# Editing an antibody against the DRBM domain of CDKN2A-interacting protein

The surface this antibody Fv covers is a patch of helix, strand and loop on the DRBM domain of mouse CDKN2A-interacting protein, where hydrophobic side chains lie among charged ones. All structures and binding effects here are computed, and only experiments could confirm them.

Target: NHGELLNAAIEALKATLDVFFVPLKELADLPQNKSSQESIVCELRCKSVYLGTGCGKSKENAKAVASREALKLFLK

Starting design: VH: QVQLQQPGAELVKPGASVKLSCKASGYTFIVQNMHWVKQRPGRGLEWIGRIFPYYGDIAYNEKFKSKATLQVDKPSSTAYMQLSSLTSEDSAVYYCARLIGHFMRLFDYWGQGTTLTVSS VL: QAVVTQESALTTSPGETVTLTCRSSTGAVTTSNYANWVQEKPDHLFTGLIGGTSNRGPGVPARFSGSLIGDKAALTITGGQTEDEAIYFCALLYNDPWVFGGGTKLTVL

Predicted complex (target, then binder):
Amino acid sequence: NHGELLNAAIEALKATLDVFFVPLKELADLPQNKSSQESIVCELRCKSVYLGTGCGKSKENAKAVASREALKLFLK
Amino acid sequence: QVQLQQPGAELVKPGASVKLSCKASGYTFIVQNMHWVKQRPGRGLEWIGRIFPYYGDIAYNEKFKSKATLQVDKPSSTAYMQLSSLTSEDSAVYYCARLIGHFMRLFDYWGQGTTLTVSS
Amino acid sequence: QAVVTQESALTTSPGETVTLTCRSSTGAVTTSNYANWVQEKPDHLFTGLIGGTSNRGPGVPARFSGSLIGDKAALTITGGQTEDEAIYFCALLYNDPWVFGGGTKLTVL
Repeated sequence: NHGELLNAAIEALKATLDVFFVPLKELADLPQNKSSQESIVCELRCKSVYLGTGCGKSKENAKAVASREALKLFLK
Repeated sequence: QVQLQQPGAELVKPGASVKLSCKASGYTFIVQNMHWVKQRPGRGLEWIGRIFPYYGDIAYNEKFKSKATLQVDKPSSTAYMQLSSLTSEDSAVYYCARLIGHFMRLFDYWGQGTTLTVSS
Repeated sequence: QAVVTQESALTTSPGETVTLTCRSSTGAVTTSNYANWVQEKPDHLFTGLIGGTSNRGPGVPARFSGSLIGDKAALTITGGQTEDEAIYFCALLYNDPWVFGGGTKLTVL
């Protein structure tokens, strides 16, 4: 699980993972719909350092995708 | 690893059009704005415009509205910029650059640039 | 059209702290301008350092920090290194467009 691995890596650095969610249309500067079907974007950050972004139909799915992107930073 | 791949050079004649490409990899292409920037010696960097691939919505610098056309091909994660009616003033290095985050808004990764030479 | 102004050149030494500034012709720079700092090294190697005034990109050394100082955006390099010799561009967002400054050539002697 990419989210669990990311949390473990962040905890090993004695830091806190910051998790932000934004509706997809807000990210694109488009008018907001009140539809519950709008995709959600998750942005991950730690101590003012960007880690990754993911998109999904739920916060959990968006966070999972974002976590996979963020983990690539630790594969060096 | 995030990469933005651009062809190194293009040689074209005045009056022609050219379509510059930017192949993205290593990230979720469709939810990150792709920006295009022009660099000429003595003129610094000029912002041309941006496209949000998911919806295809575009914003242009007014200076470039009649010169540049932005497009994306979502399946190949490739952004394109077409420049029309080329003149010597269009000779420059053109970069694609990713802008990340709603809250950060950081131009984090840049392509290596395409050197466009417009010569008769 | 807004104009973004930077020092044309600055000189520092290894270990010293240097601050580059970024001024807007329209007034004070605020967080709504999402100030960016981008480093250019030979040959056309661009790397984003700072966005949204003060947020570092991943892998950007901690010696780079961004802030607002007075009416300007600022990039501070604390304990500069010889490899920091480069051209530094700032960019400010004016609700589309983005406007880049002319760049500051930083020399590290």

Numbering runs sequentially along each chain rather than following an antibody scheme. Binder residues are marked VH or VL, and unmarked residues belong to the target. The starting design is the first running best.

## VH F52L

Q: VH F52, in CDR-H2, rests against the target's helical L24, L27 and A28. Is predicted binding lower or higher after VH F52L?

A: Neither; essentially the same, so the running best stands. Leucine keeps L27 and A28 but loses L24. Elsewhere, VH H102 lets go of E26, while VH N33 hydrogen-bonds to the L27 backbone and VH D57 reaches A28. Gains and losses may cancel.

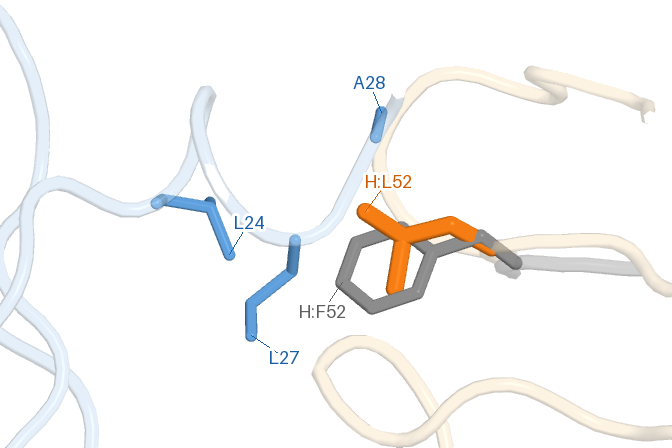
VH F52L beside L24, L27 and A28, with the old side chain gray, the new one orange and target residues blue. In every panel, a dashed line is a polar contact in that particular model; only those that persist from model to model count as bonds in the text.

## VH Y54F + I100Y

Q: VH Y54 in CDR-H2 touches L24, and VH I100 in CDR-H3 touches Y50. Is VH Y54F + I100Y a predicted improvement or regression in binding?

A: A regression, and the pair is dropped. The complex cannot be placed reliably, so the lost hydroxyl and the added bulk both remain suspects.

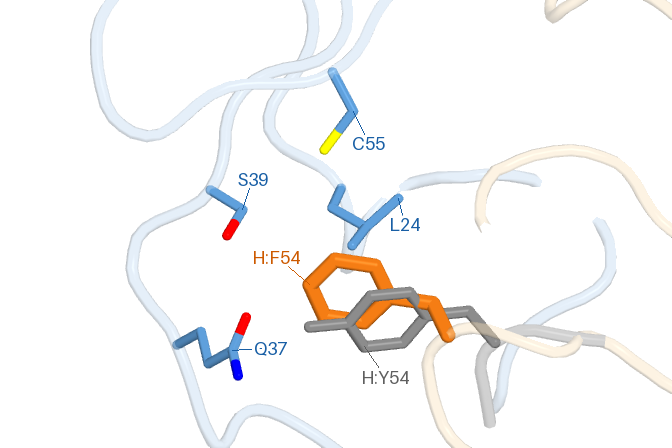
VH Y54F with L24, Q37, S39 and C55.

## VH T28Y + F52Y

Q: VH T28 in CDR-H1 has no lasting target contact, while VH F52 covers L24, L27 and A28. Is VH T28Y + F52Y expected to make the binder stickier?

A: No, less sticky, and neither edit stays. The binding geometry becomes uncertain. A hydroxyl may suit that hydrophobic patch poorly, but its effect is not isolated.

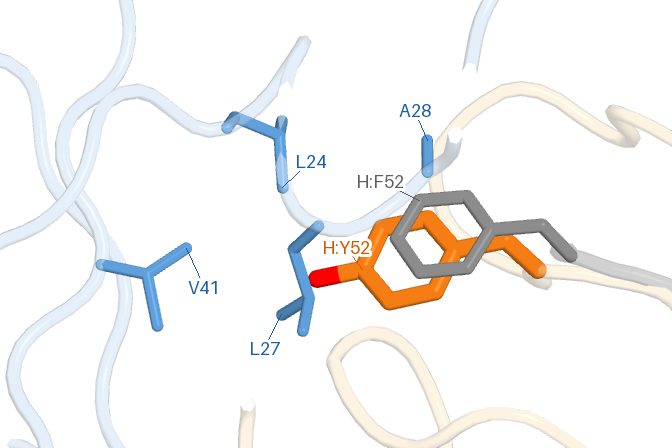
VH F52Y with L24, L27, A28 and V41.

## VH G101A

Q: VH G101 in CDR-H3 only grazes L27 and E43. Is computed binding lower or higher after VH G101A?

A: Higher, making this the running best. Alanine meets Y50, and VH N33 gains a hydrogen bond to the L27 backbone. The methyl group plausibly fills a small gap.

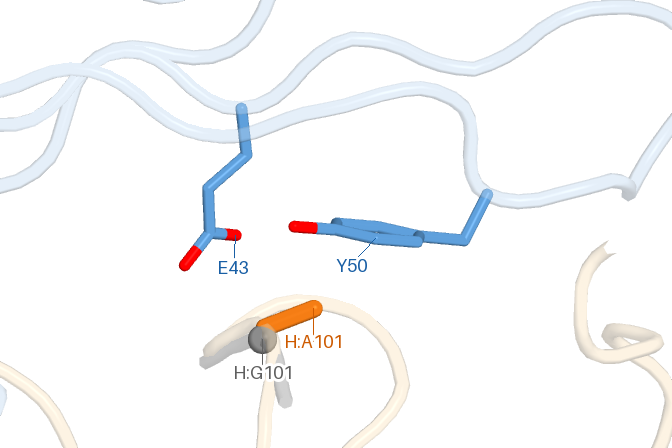
VH G101A with E43 and Y50.

## VH F52I

Q: VH F52 still lies across L24, L27 and A28. In modelled binding, is VH F52I an improvement or a regression?

A: A large regression, so phenylalanine stays. No dependable pose emerges. Since leucine is tolerated in the starting design, shape probably matters: isoleucine branches next to the backbone and may fit badly.

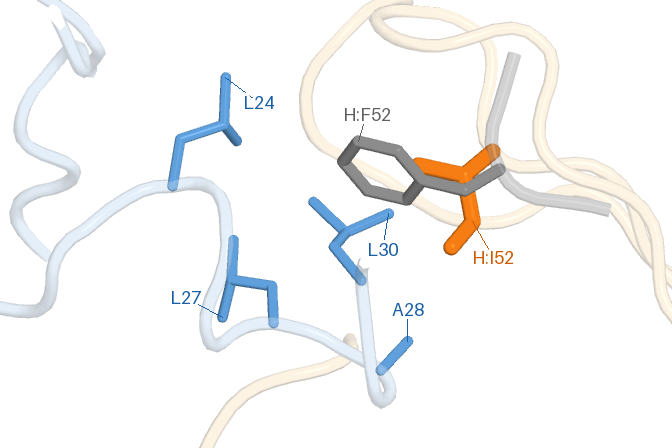
VH F52I with L24, L27, A28 and L30.

## VH R50L + F52Y + F103G

Q: In the running best, VH R50 in CDR-H2 forms a salt bridge with D29, and VH F52 covers L24, L27 and A28. VH F103 in CDR-H3 touches F20, E43, R45 and Y50, with a backbone hydrogen bond to E43. Is VH R50L + F52Y + F103G predicted to be stickier?

A: No, far less sticky, and the candidate is discarded. Its placement is unreliable. Losing a charge pair and an aromatic ring could each be costly.

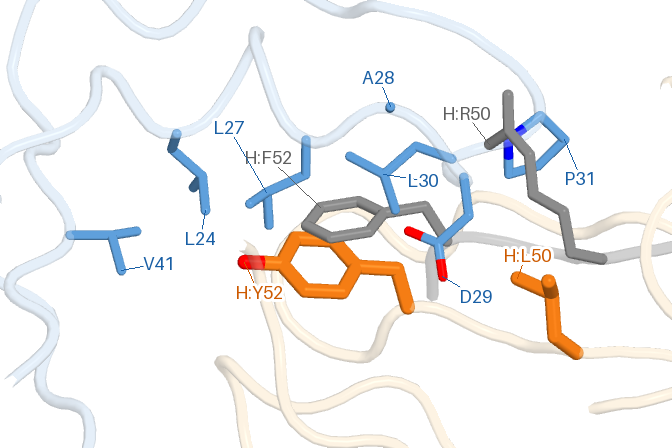
VH F52Y + R50L with L24, L27, A28, D29, L30, P31 and V41.

## VH R50Y

Q: VH R50 pairs with D29 in a target loop. Is predicted binding lower or higher after VH R50Y?

A: Much lower, so arginine remains. The model settles on no trustworthy complex. Both tyrosine and leucine lack arginine's charge, which suggests that D29 needs a positive partner.

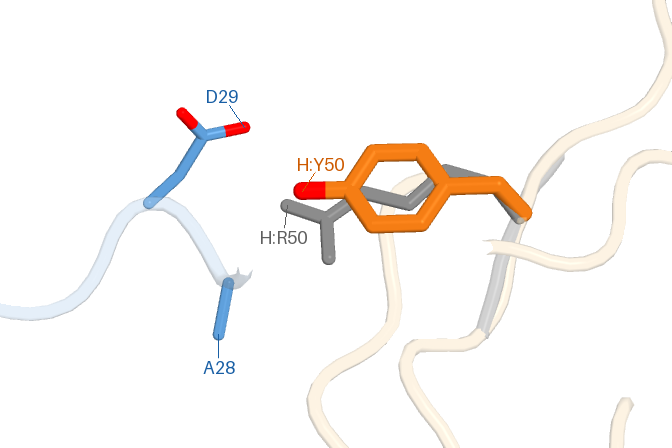
VH R50Y, overlaid on the earlier design's pose, with A28 and D29.

## VH V31I + F103Y

Q: VH V31 in CDR-H1 contacts L24 and C55. VH F103 lies against F20, E43, R45 and Y50, with a backbone hydrogen bond to E43. Is VH V31I + F103Y an improvement or a regression in computed binding?

A: An improvement, and both edits enter the running best. Isoleucine keeps valine's partners. Tyrosine retains F20 and the backbone bond but gives up the other packing. The larger isoleucine may fill its site better, though the contacts do not settle the credit.

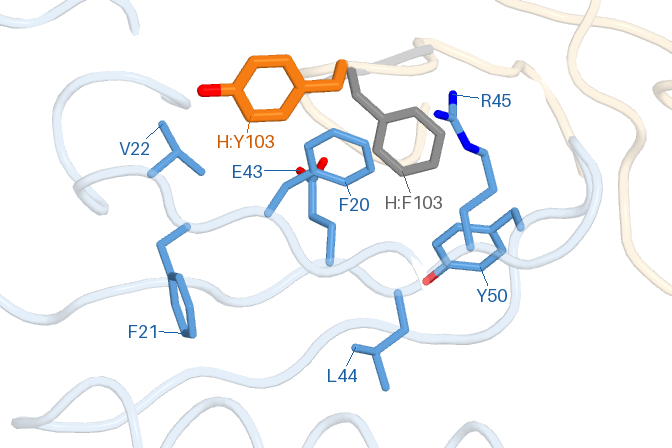
VH F103Y with F20, F21, V22, E43, L44, R45 and Y50.

## VH H102W

Q: VH H102 in CDR-H3 nestles against V22, E26 and L27, hydrogen-bonding to E26 and, through backbone, to E43. Does VH H102W make the modelled binder stickier?

A: No, far less sticky, so histidine stays. No convincing pose is found. Tryptophan is probably too large for this partly polar site.

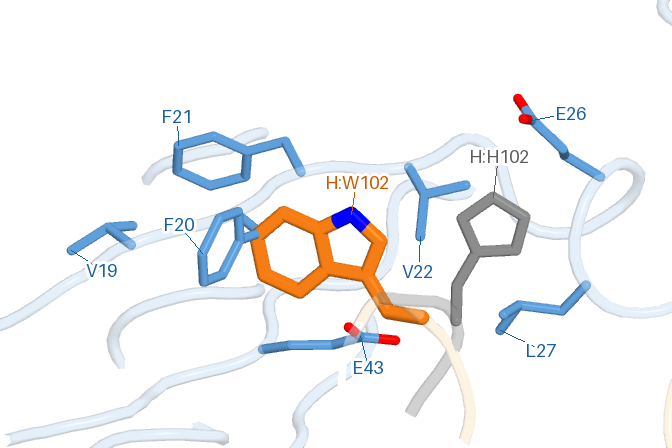
VH H102W, overlaid on the earlier design's pose, with V19, F20, F21, V22, E26, L27 and E43.

## VH D57N

Q: VH D57 in CDR-H2 leans on L30. Is expected binding lower or higher after VH D57N?

A: Higher, giving a new running best. Asparagine keeps L30 and hydrogen-bonds to the A28 backbone, while VH R50 now also packs against D29. The amide can donate a hydrogen bond where aspartate cannot, and shedding a negative charge near D29 may help too.

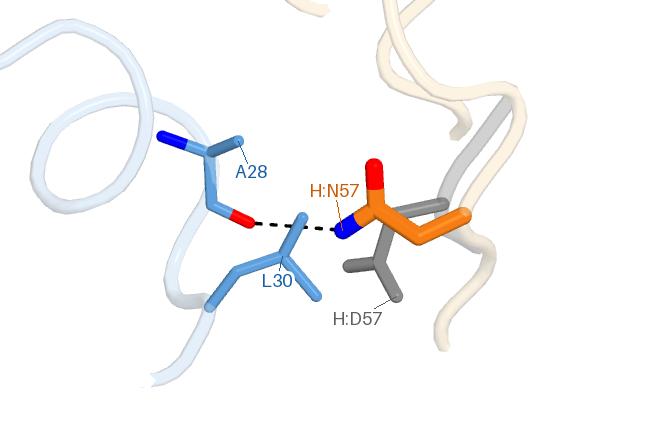
VH D57N with A28 and L30.

## VH Q32L + N57D

Q: VH Q32 in CDR-H1 now just brushes Y50 and T53, while VH N57 bonds to the A28 backbone and touches L30. Is VH Q32L + N57D a predicted improvement or regression in binding?

A: A regression, so both are dropped. Leucine finds no stable partner, and aspartate touches A28 and L30 without the hydrogen bond. The VH R50 packing against D29 and the VH Y103 backbone bond to E43 also vanish. This fits a preference for asparagine, though VH Q32L may contribute.

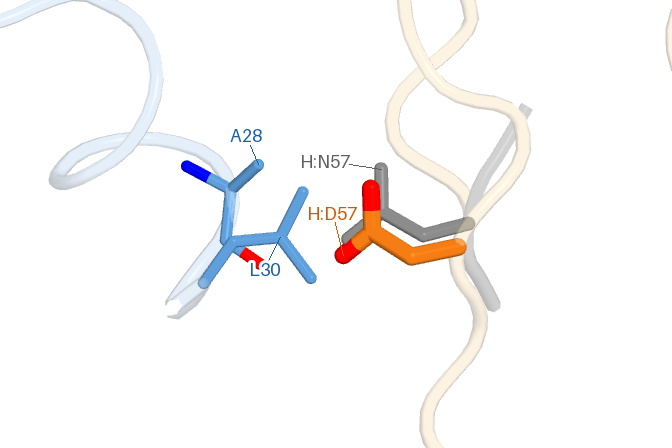
VH N57D with A28 and L30.

## VH F52W + Y103H

Q: VH F52 covers L24, L27 and A28, and VH Y103 touches F20 and makes a backbone hydrogen bond with E43. Is VH F52W + Y103H predicted to be stickier?

A: No, far less sticky, and the running best is unchanged. The pose is too uncertain to read. Tryptophan may crowd the helix, or histidine may cover F20 poorly.

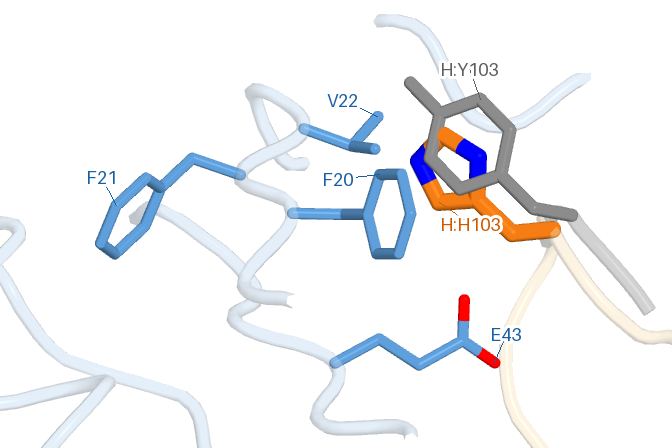
VH Y103H with F20, F21, V22 and E43.

## VH Q32K + Y54M

Q: VH Q32 skims Y50 and T53, and VH Y54 rests on L24. Is computed binding lower or higher after VH Q32K + Y54M?

A: Much lower, and neither edit is kept. Without a reliable complex, the added charge cannot be separated from the lost ring as a cause.

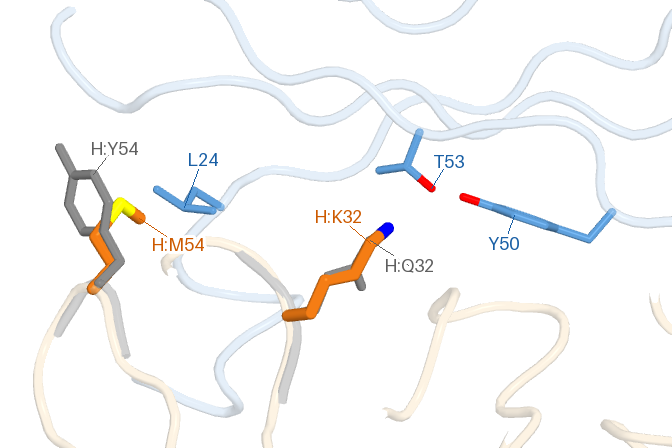
VH Y54M + Q32K, overlaid on the earlier design's pose, with L24, Y50 and T53.

## VH A101G + VL S54V + VL G57A

Q: VH A101 touches Y50. In CDR-L2, VL S54 grazes S48 and VL G57 grazes V49. In modelled binding, is VH A101G + VL S54V + VL G57A an improvement or a regression?

A: An improvement, and all three carry forward. Glycine loses Y50 and again brushes L27 and E43, while the VL contacts stay faint. VH Y103 gains a hydrogen bond to the F21 backbone and VH M104 reaches E43, although VH R50 packs less against D29. CDR-H3 may be settling differently. Alanine helps on its own earlier, so glycine is not necessarily the better residue.

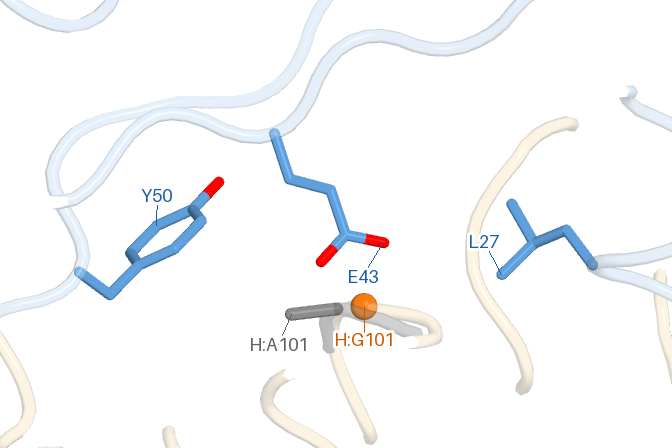
VH A101G with L27, E43 and Y50.

## VH Y54R + VL V54I + VL N55E

Q: VH Y54 contacts L24, VL V54 skims S48, and VL N55 in CDR-L2 hydrogen-bonds to R45. Is VH Y54R + VL V54I + VL N55E expected to be stickier?

A: No, less sticky, so the candidate is set aside. Arginine still touches L24, and isoleucine still skims S48. Glutamate packs against R45 and S48 and forms a salt bridge with R45. These contacts do not explain the decline, and a new salt bridge evidently guarantees no overall gain.

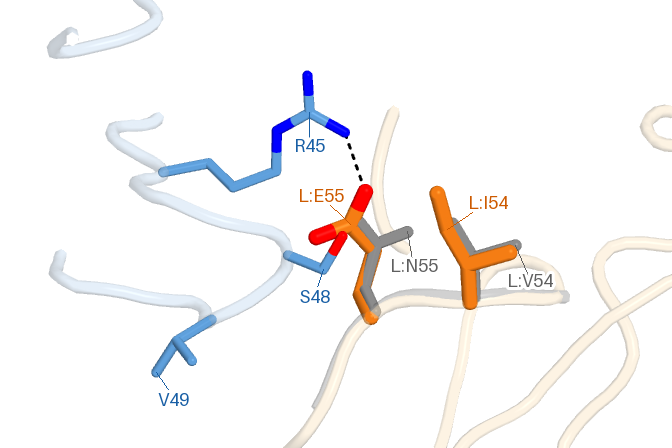
VL N55E + V54I with R45, S48 and V49.

## VL T31D

Q: VL T31 in CDR-L1 has no persistent target contact. Is predicted binding lower or higher after VL T31D?

A: Neither; essentially the same, and threonine stays. VH R50 regains its packing against D29, but aspartate itself finds no partner, which probably explains the indifference.

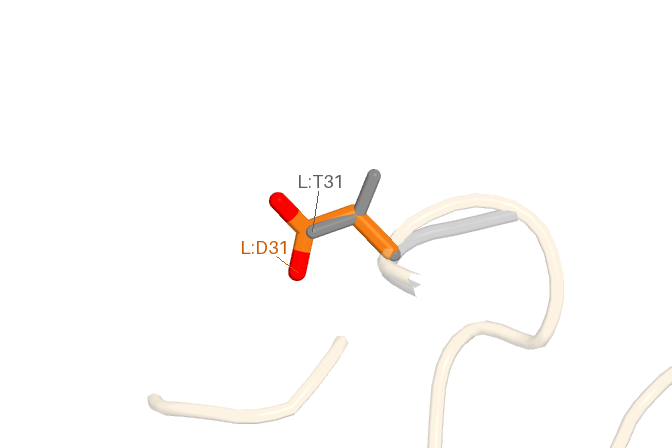
VL T31D, with no target residue near enough to draw.

## VH F107L + VL L93S

Q: Neither VH F107 in CDR-H3 nor VL L93 in CDR-L3 steadily touches the target. Is VH F107L + VL L93S an improvement or a regression in computed binding?

A: An improvement, and both are kept. The new residues also stay off the target, yet VH Y103 gains packing against E43 and VH M104 against F20. The smaller side chains may let CDR-H3 reposition.

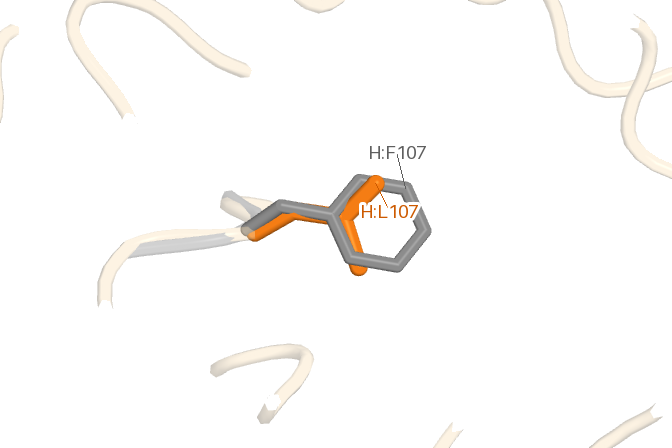
VH F107L, with no target residue near enough to draw.

## The final design

That last candidate is the overall best, predicted to bind far better than the start and with a confidently modelled interface. It carries VH V31I + D57N + F103Y + F107L and VL S54V + G57A + L93S.

Final design: VH: QVQLQQPGAELVKPGASVKLSCKASGYTFIIQNMHWVKQRPGRGLEWIGRIFPYYGNIAYNEKFKSKATLQVDKPSSTAYMQLSSLTSEDSAVYYCARLIGHYMRLLDYWGQGTTLTVSS VL: QAVVTQESALTTSPGETVTLTCRSSTGAVTTSNYANWVQEKPDHLFTGLIGGTVNRAPGVPARFSGSLIGDKAALTITGGQTEDEAIYFCALSYNDPWVFGGGTKLTVL

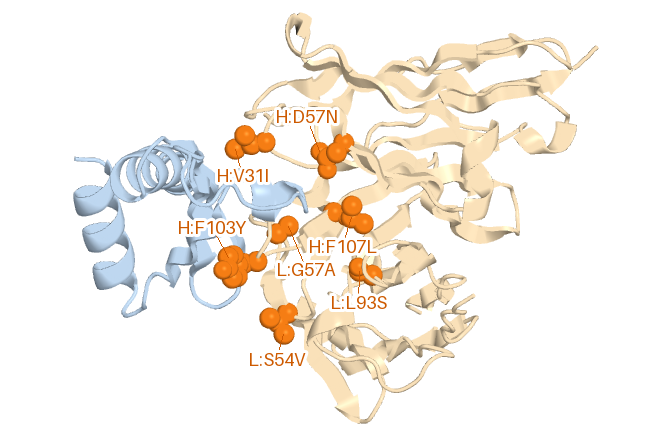
The whole final complex, with the target pale blue, the binder pale orange and side chains that differ from the start as orange spheres.

## What this target wants

Around L24, L27 and A28, the predictions favor hydrophobic cover from VH I31, F52, Y54 and Y55, with leucine tolerated at VH 52. The adjoining loop is best served by positive VH R50 facing D29 and neutral VH N57 bonding to the A28 backbone.

Along the strands, they favor compact VH H102 by V22, aromatic VH Y103 against F20, and hydrophobic VH I100 and M104 on Y50, with backbone hydrogen bonds from CDR-H3 to E43. CDR-L2 completes the interface: VL N55 bonds to R45, VL R56 pairs backbone to backbone with S48 and Y50, and VL P58 rests on Y50 and L73. Smaller side chains at VH 107 and VL 93 are favored as a pair.

The predictions argue against removing the VH R50 charge, and against isoleucine at VH 52, tryptophan at VH 102 or aspartate at VH 57. Larger rings at VH 52 and replacements for VH Y54 also fare poorly, but they appear only alongside other edits, so those warnings are less certain.